Side-chain replacements in a nanobody against p063

Target, p063: MNRIVASAVRYNGITFSMPAPARHSDILRPLYDLSETTAICCEQGFLTDTGEFLGRIGAKQLVKDMSQPTIRDTHRTELFSEDLW

Starting nanobody, numbered sequentially: QVQLVESGGGVVQPGRSLRLSCAASGSTSGIYAMGWYRQAPGKQRELVASIRSGSGSTNYADSVKGRFTISRDNSKNTMYLQMNSLKPEDTAVYYCYALVDGSKVSGRDDMINYWGQGTQVTVSS

Here is the predicted structure of the unmutated complex.
């Protein structure tokens, strides 16, 4: 089943992720100290259980298409980690 | 939401100065860092200068050290970039950004980056 399982960011083809219940801040705070540009300029999104990275818009659509359970609906077109866990 | 409004770009001769401003509005209490990136045609966006909330720690690209100064006026929620001794190589679109730590803002646990629309700086040779 294709579903969202992790918070992730991607920069120049490299994905940094942490599994649920981690949030993007858990990734970005230490990443900022390591590489400011990576943290600021990355695309924020999620990983699926198949290892695919999706941005917030694509991830929102996947959650809708697969009827993945959510606990909040904070934004019409973008998925946020607080929507899931 | 944070909105960023940039101003101060323009066309100047080499050796002259410009001051860029970035006014932040909205849910600004969660700002973790602010700064400026620039992008020249055909190049990737690169750091120019940044300033950390709280500590006020600054970071500069090597190419601008000693020429550019970033500062922040917290009473106006406005960040400035003083650009002295401008060179043709500084020609780019300059973007203000803010990284907002959602854990500091009620009802959100994510960290969100916001970008301004960009302002053109052209240093004519």
């Amino acid at each position: 089943m294709n579903r969202i399982v992790a918070s992730a960011v991607r920069y120049n083809g490299i994905t940094f992720s942490m599994p649920a219940p981690a949030r993007h801040s858990d990734i970005l705070r230490p990443l900022y100290d390591l590489s400011e540009t990576t943290a600021i300029c990355c695309e924020q999104g999620f990983l699926t259980d198949t290892g695919e990275f999706l941005g917030r818009i694509g991830a929102k659509q996947l959650v809708k298409d697969m009827s993945q359970p959510t606990i909040r609906d904070t934004h019409r077109t973008e998925l946020f980690s607080e929507d899931l866990w | 939401q944070v909105q960023l409004v940039e101003s101060g770009g323009g066309v100047v001769q080499p050796g002259r100065s410009l001051r860029l401003s970035c006014a932040a509005s909205g849910s600004t209490s969660g700002i973790y860092a602010m700064g400026w990136y620039r992008q020249a045609p055909g190049k990737q966006r690169e750091l120019v200068a940044s300033i950390r909330s709280g500590s006020g720690s600054t970071n500069y690209a090597d190419s601008v050290k000693g020429r550019f100064t970033i500062s922040r006026d917290n009473s106006k929620n406005t960040m400035y970039l003083q650009m002295n001794s401008l060179k043709p190589e500084d020609t780019a679109v300059y973007y203000c950004y803010a990284l907002v730590d959602g854990s500091k803002v009620s009802g959100r646990d994510d960290m969100i980056n916001y970008w301004g629309q960009g302002t053109q700086v052209t240093v004519s040779s």

Every structure and effect on binding here is computed, not measured.

1. Q: Is the binder with Y32->R, N59->P, L99->E and D109->S a predicted upgrade over the reference, the best design so far and initially the starting nanobody? A: No, it is a large predicted downgrade. The variant cannot be placed reliably, so only its old contacts are known. Binder Y32 lies against target R29 and Y32, N59 hydrogen-bonds to target E36, L99 touches target I40, and D109 pairs with target R23. Any of these changes could be responsible.

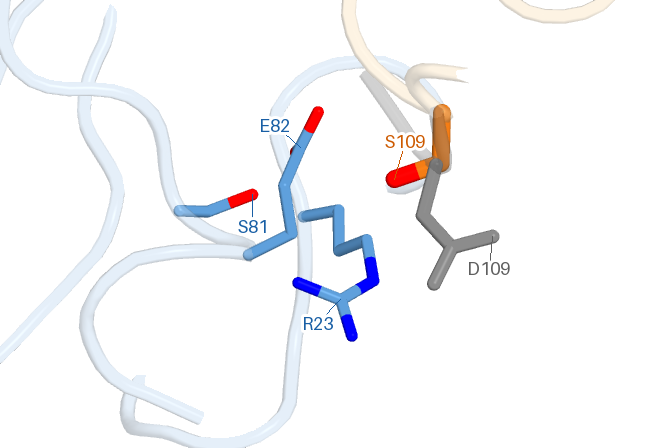
Binder D109->S near target R23, S81 and E82, with the old side chain gray, the new one orange and target residues blue. Dashes in these pictures mark polar contacts in a single prediction; the text counts only contacts that most of the models share.

2. Q: Is the Y32->N, R52->Y, L99->G, N113->Y version predicted to be a better binder than the reference? A: No, a poorer one, with an uncertain position on the target. Binder R52 can no longer form its salt bridge with target D33, and shrinking Y32 and L99 probably sacrifices packing. N113's hydrogen bond to the target I40 backbone is also at risk.

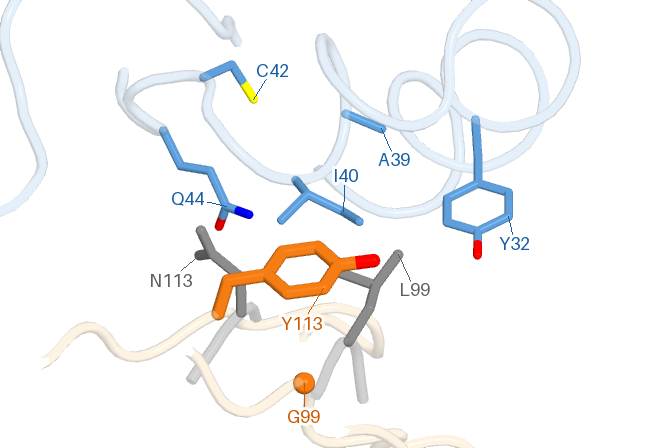
Binder N113->Y and L99->G near target Y32, I40 and Q44.

3. Q: Which better describes the S50->N, R52->Y, D109->T, M111->F variant: a stronger predicted binder than the reference, or a weaker one? A: Much weaker, with no dependable arrangement. Binder R52 and D109 both lose the charges used in their salt bridges. A rigid ring may also fit poorly where flexible M111 meets target S25 and L28, and S50's hydrogen bond to target E36 may suffer.

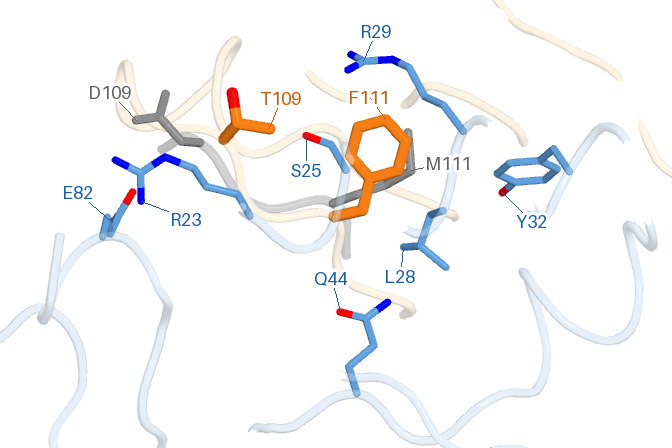
Binder M111->F and D109->T near target R23, S25, L28 and E82.

4. Q: Good or bad for predicted binding: S50->L, R52->E, L99->D and D110->A? A: Very bad. No trustworthy complex emerges, but the old contacts suggest reasons. Binder E52 would face like-charged target D33, D99 would put charge beside nonpolar target I40, and A110 cannot reproduce D110's salt bridge with target R56.

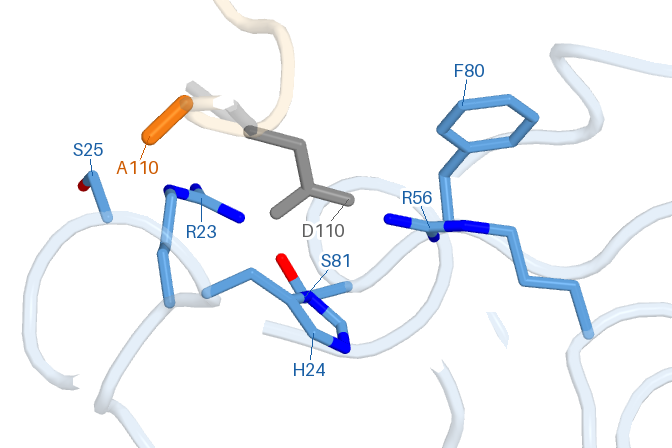
Binder D110->A near target H24, R56, F80 and S81.

5. Q: Up, down or flat: predicted binding after R52->M, D110->Y, M111->D and I112->W? A: Sharply down, and the placement is unresolved. The binder gives up the charges that pair with target D33 and R56. Aspartate probably suits target L28 less than methionine does, while tryptophan adds bulk where binder I112 meets target F80.

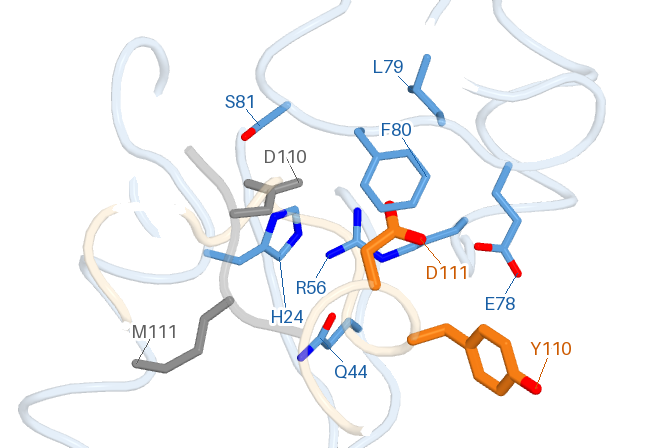
Binder D110->Y and M111->D near target H24, Q44, R56 and F80, with the variant overlaid on the earlier design's pose.

6. Q: Is A33->Q expected to increase the binder's affinity? A: No, a decrease is expected. Binder A33, in CDR1, rests against target Y32. The variant's position is uncertain, but this lone replacement suggests there is little room for a longer, polar side chain.

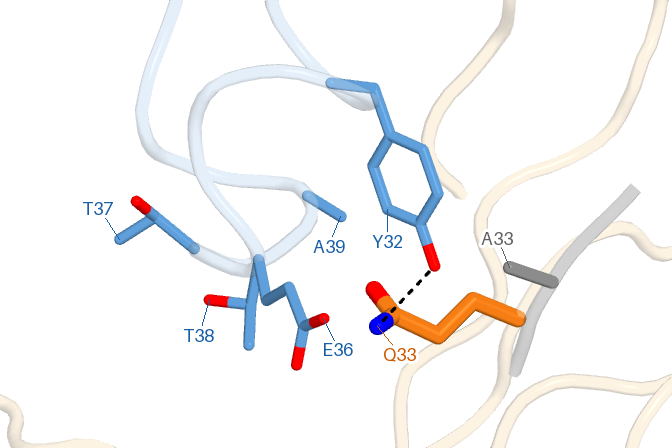
Binder A33->Q near target Y32, E36 and T37.

7. Q: Is the combination Y32->R, D101->N, S103->Q and M111->K a predicted upgrade? A: No, a downgrade, without a settled geometry. Binder D101 loses the charge that pairs with target R29, which S103 only grazes. Binder R32 could repel that same arginine, and K111 brings charge toward nonpolar target L28.

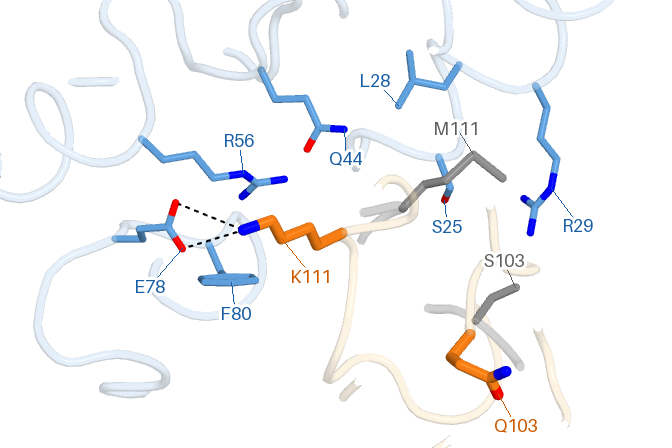
Binder M111->K and S103->Q near target S25, L28 and R29.

8. Q: Does the L99->F, D109->G version bind better than the reference in the prediction? A: Yes, it is the better binder and becomes the reference. In the binder's CDR3, L99 reaches only target I40, whereas the broader F99 ring meets target L28, Y32, A39 and I40. Binder G109 gives up the salt bridge to target R23, but removes a negative charge near target E82 and gains backbone hydrogen bonds with target H24 and S25. Neighboring binder D110 loses its hydrogen bonds to target H24. Either replacement, or both, could supply the gain.

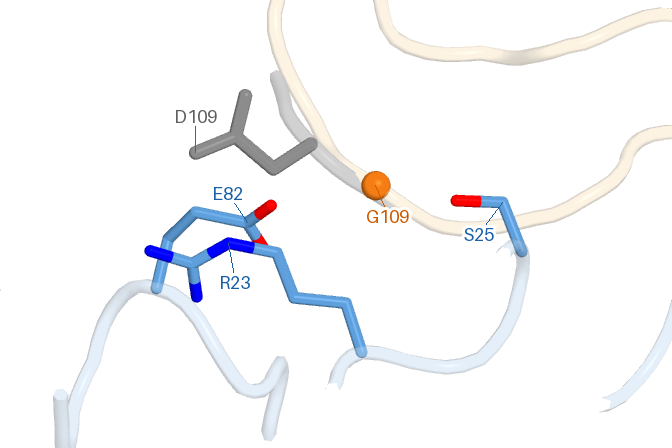
Binder D109->G near target R23, S25 and E82.

9. Q: Is the G54->A, V100->Y, G102->S, I112->S variant predicted to be stronger or weaker than the reference? A: Stronger, and all four replacements carry forward. None of these positions touches the target consistently, in the reference or the variant. Binder R108 gains a salt bridge with target E82 while hydrogen bonds elsewhere disappear, so the contacts do not clearly explain the result.

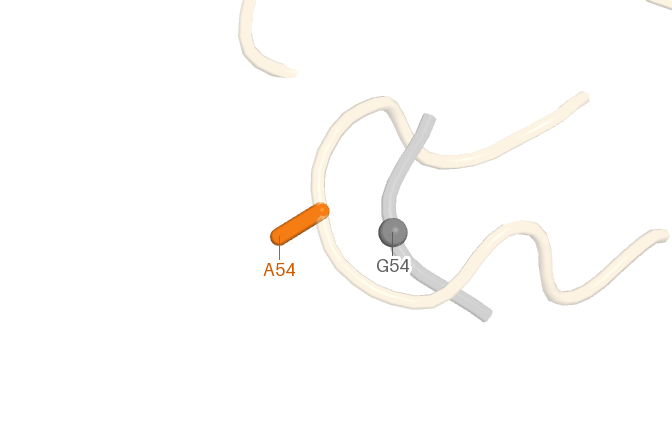
Binder G54->A, with no target residue close enough to draw.

10. Q: Good or bad for predicted binding: R52->V with M111->K? A: Very bad. Binder R52, in CDR2, lies along target Y32 and pairs with target D33; short, neutral valine does neither. Binder K111 merely brushes target F80, losing methionine's contacts with target S25, L28 and Q44. G109's backbone bonds to target H24 and S25 also go, suggesting a displaced loop.

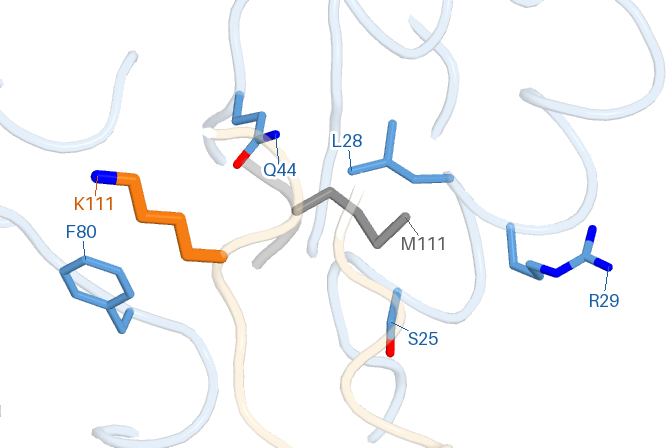
Binder M111->K near target S25, L28, Q44 and F80.

11. Q: Up, down or flat: predicted binding after Y32->V and D110->S? A: Far down. Binder Y32 lies against target R29 and Y32 and hydrogen-bonds to target D33; valine, lacking both ring and hydroxyl, keeps no lasting contact. Binder S110 only skims target F80, where D110 sits snugly, and R108 loses its salt bridge to target E82.

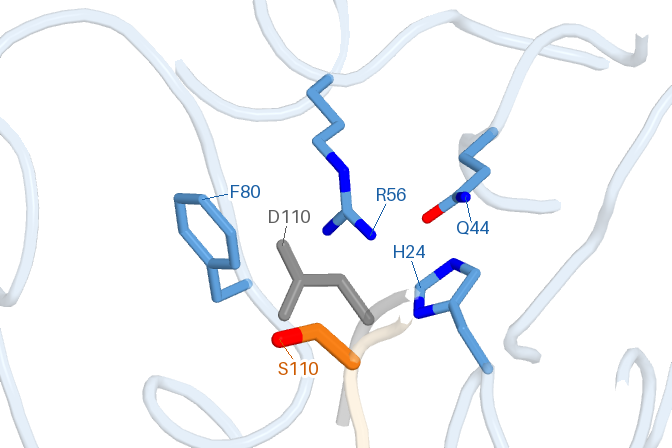
Binder D110->S near target H24, R56 and F80.

12. Q: Is A33->G expected to increase affinity? A: Yes, an increase is expected, and this variant becomes the reference. Binder G33 makes less contact with target Y32 than alanine does, but binder Y32 and S50 now settle against target D33 and E36, respectively. Together with step 6, this suggests that less bulk here lets nearby residues fit more closely.

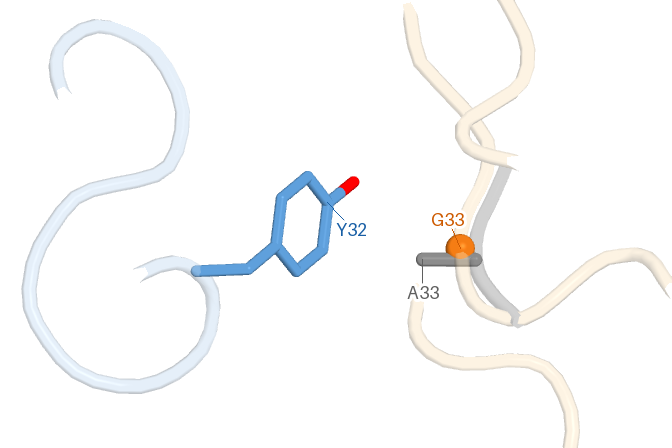
Binder A33->G beside target Y32.

13. Q: Is G109->Q a predicted upgrade over the reference? A: No, it is a large downgrade. Binder G109 makes backbone hydrogen bonds with target H24, S25 and E82, whereas glutamine only grazes E82. Glycine's small size and flexibility probably permit a close backbone approach that a side chain hinders.

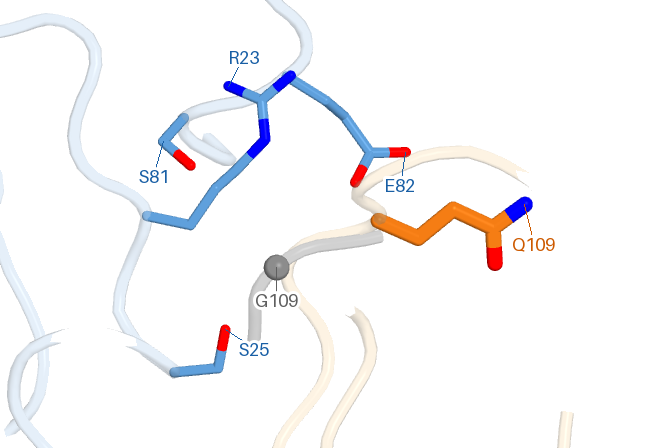
Binder G109->Q near target R23, S25 and E82.

14. Q: Is the Y32->F, G109->R version a better predicted binder than the reference? A: No, a much poorer one. Binder F32 still lies against target R29 and Y32 but lacks a hydroxyl to bond with target D33. Binder R109 keeps the backbone bond to target E82 and loses those to H24 and S25. That echoes step 13, though the hydroxyl's own share is unknown.

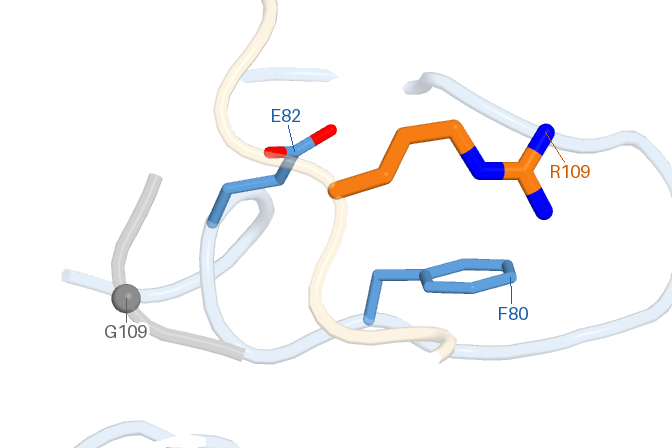
Binder G109->R near target F80 and E82, with the old binder overlaid on the new pose.

15. Q: Which describes the D101->H, R108->F, D110->T, M111->T variant: stronger or weaker predicted binding? A: Far weaker. Binder H101 still hydrogen-bonds to target R29, but the salt bridge is gone, as is R108's with target E82. Binder T110 leaves target F80, and T111 seems too short to reach target S25 and L28. The losses are spread along CDR3.

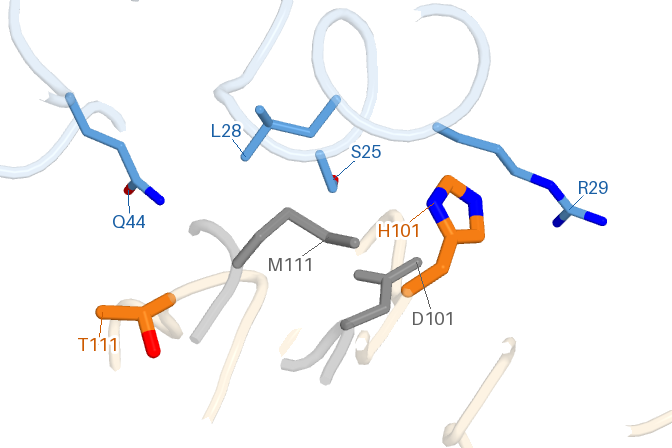
Binder M111->T and D101->H near target S25, L28, R29 and Q44.

16. Q: Good or bad for predicted binding: S50->L, Y97->D, F99->V and D110->I? A: Bad. Binder L50 cannot keep serine's hydrogen bond to target E36, D97 trades target Y32 for T38, and smaller V99 loses target L28 and A39. Binder I110 leaves target F80, and R52 no longer pairs with target D33. Several new contacts with target T38 suggest a shifted binder.

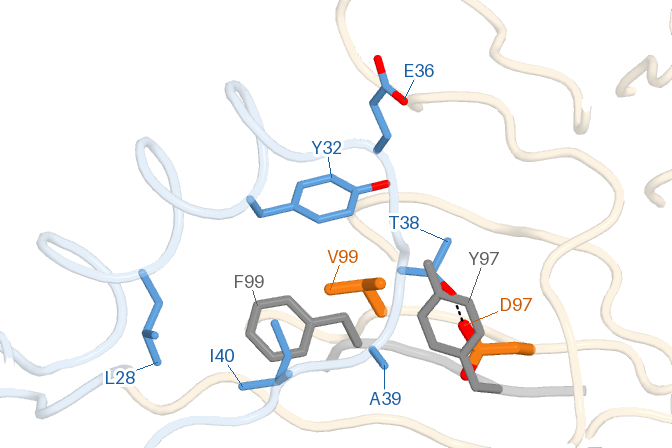
Binder F99->V and Y97->D near target L28, Y32, T38 and I40.

17. Q: Up, down or flat: predicted binding after R108->K? A: Flat, so the reference stays. Binder K108 still touches target E82 but loses arginine's salt bridge to it and the contact with target F80. Those interactions seem dispensable, at least when a long, positive side chain remains.

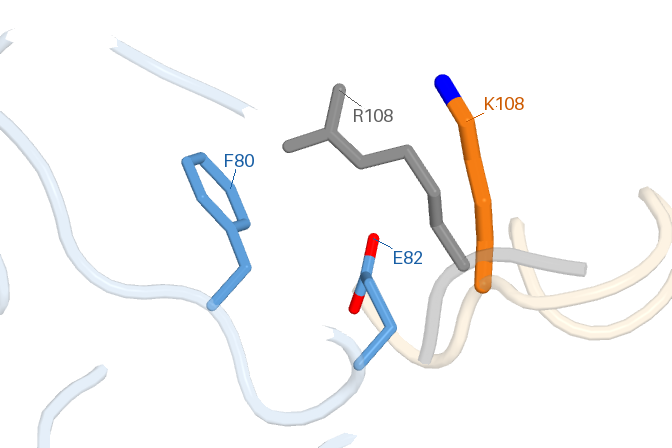
Binder R108->K near target F80 and E82.

The best design comes from step 12 and carries A33->G, G54->A, L99->F, V100->Y, G102->S, D109->G and I112->S. It is predicted to bind far better than the starting nanobody, with moderate confidence in its modelled interface.

Final sequence: QVQLVESGGGVVQPGRSLRLSCAASGSTSGIYGMGWYRQAPGKQRELVASIRSASGSTNYADSVKGRFTISRDNSKNTMYLQMNSLKPEDTAVYYCYAFYDSSKVSGRGDMSNYWGQGTQVTVSS

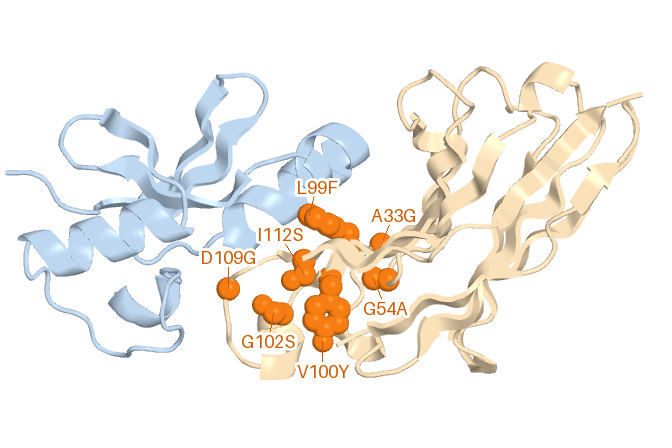
The final complex, with the target pale blue, the binder pale orange and side chains that differ from the start as orange spheres.

Against this target, the predictions most clearly favor glycine at binder positions 33 and 109, the first beside target Y32 and the second bonding through its backbone to target H24, S25 and E82. Glutamine at either position lowers predicted binding, while binder position 108 accepts arginine or lysine.

Evidence from combined replacements is less certain. It favors binder F99 against target L28, Y32, A39 and I40, flexible M111 against target S25 and L28, D110 beside target F80, and tyrosines at binder 32 and 97 around target Y32. Binder R52 and D101 supply opposite charges for target D33 and R29, and S50 and N59 hydrogen-bond to target E36. The predictions argue against removing those charges, adding charge at binder 99 or 111, or crowding the two glycine positions.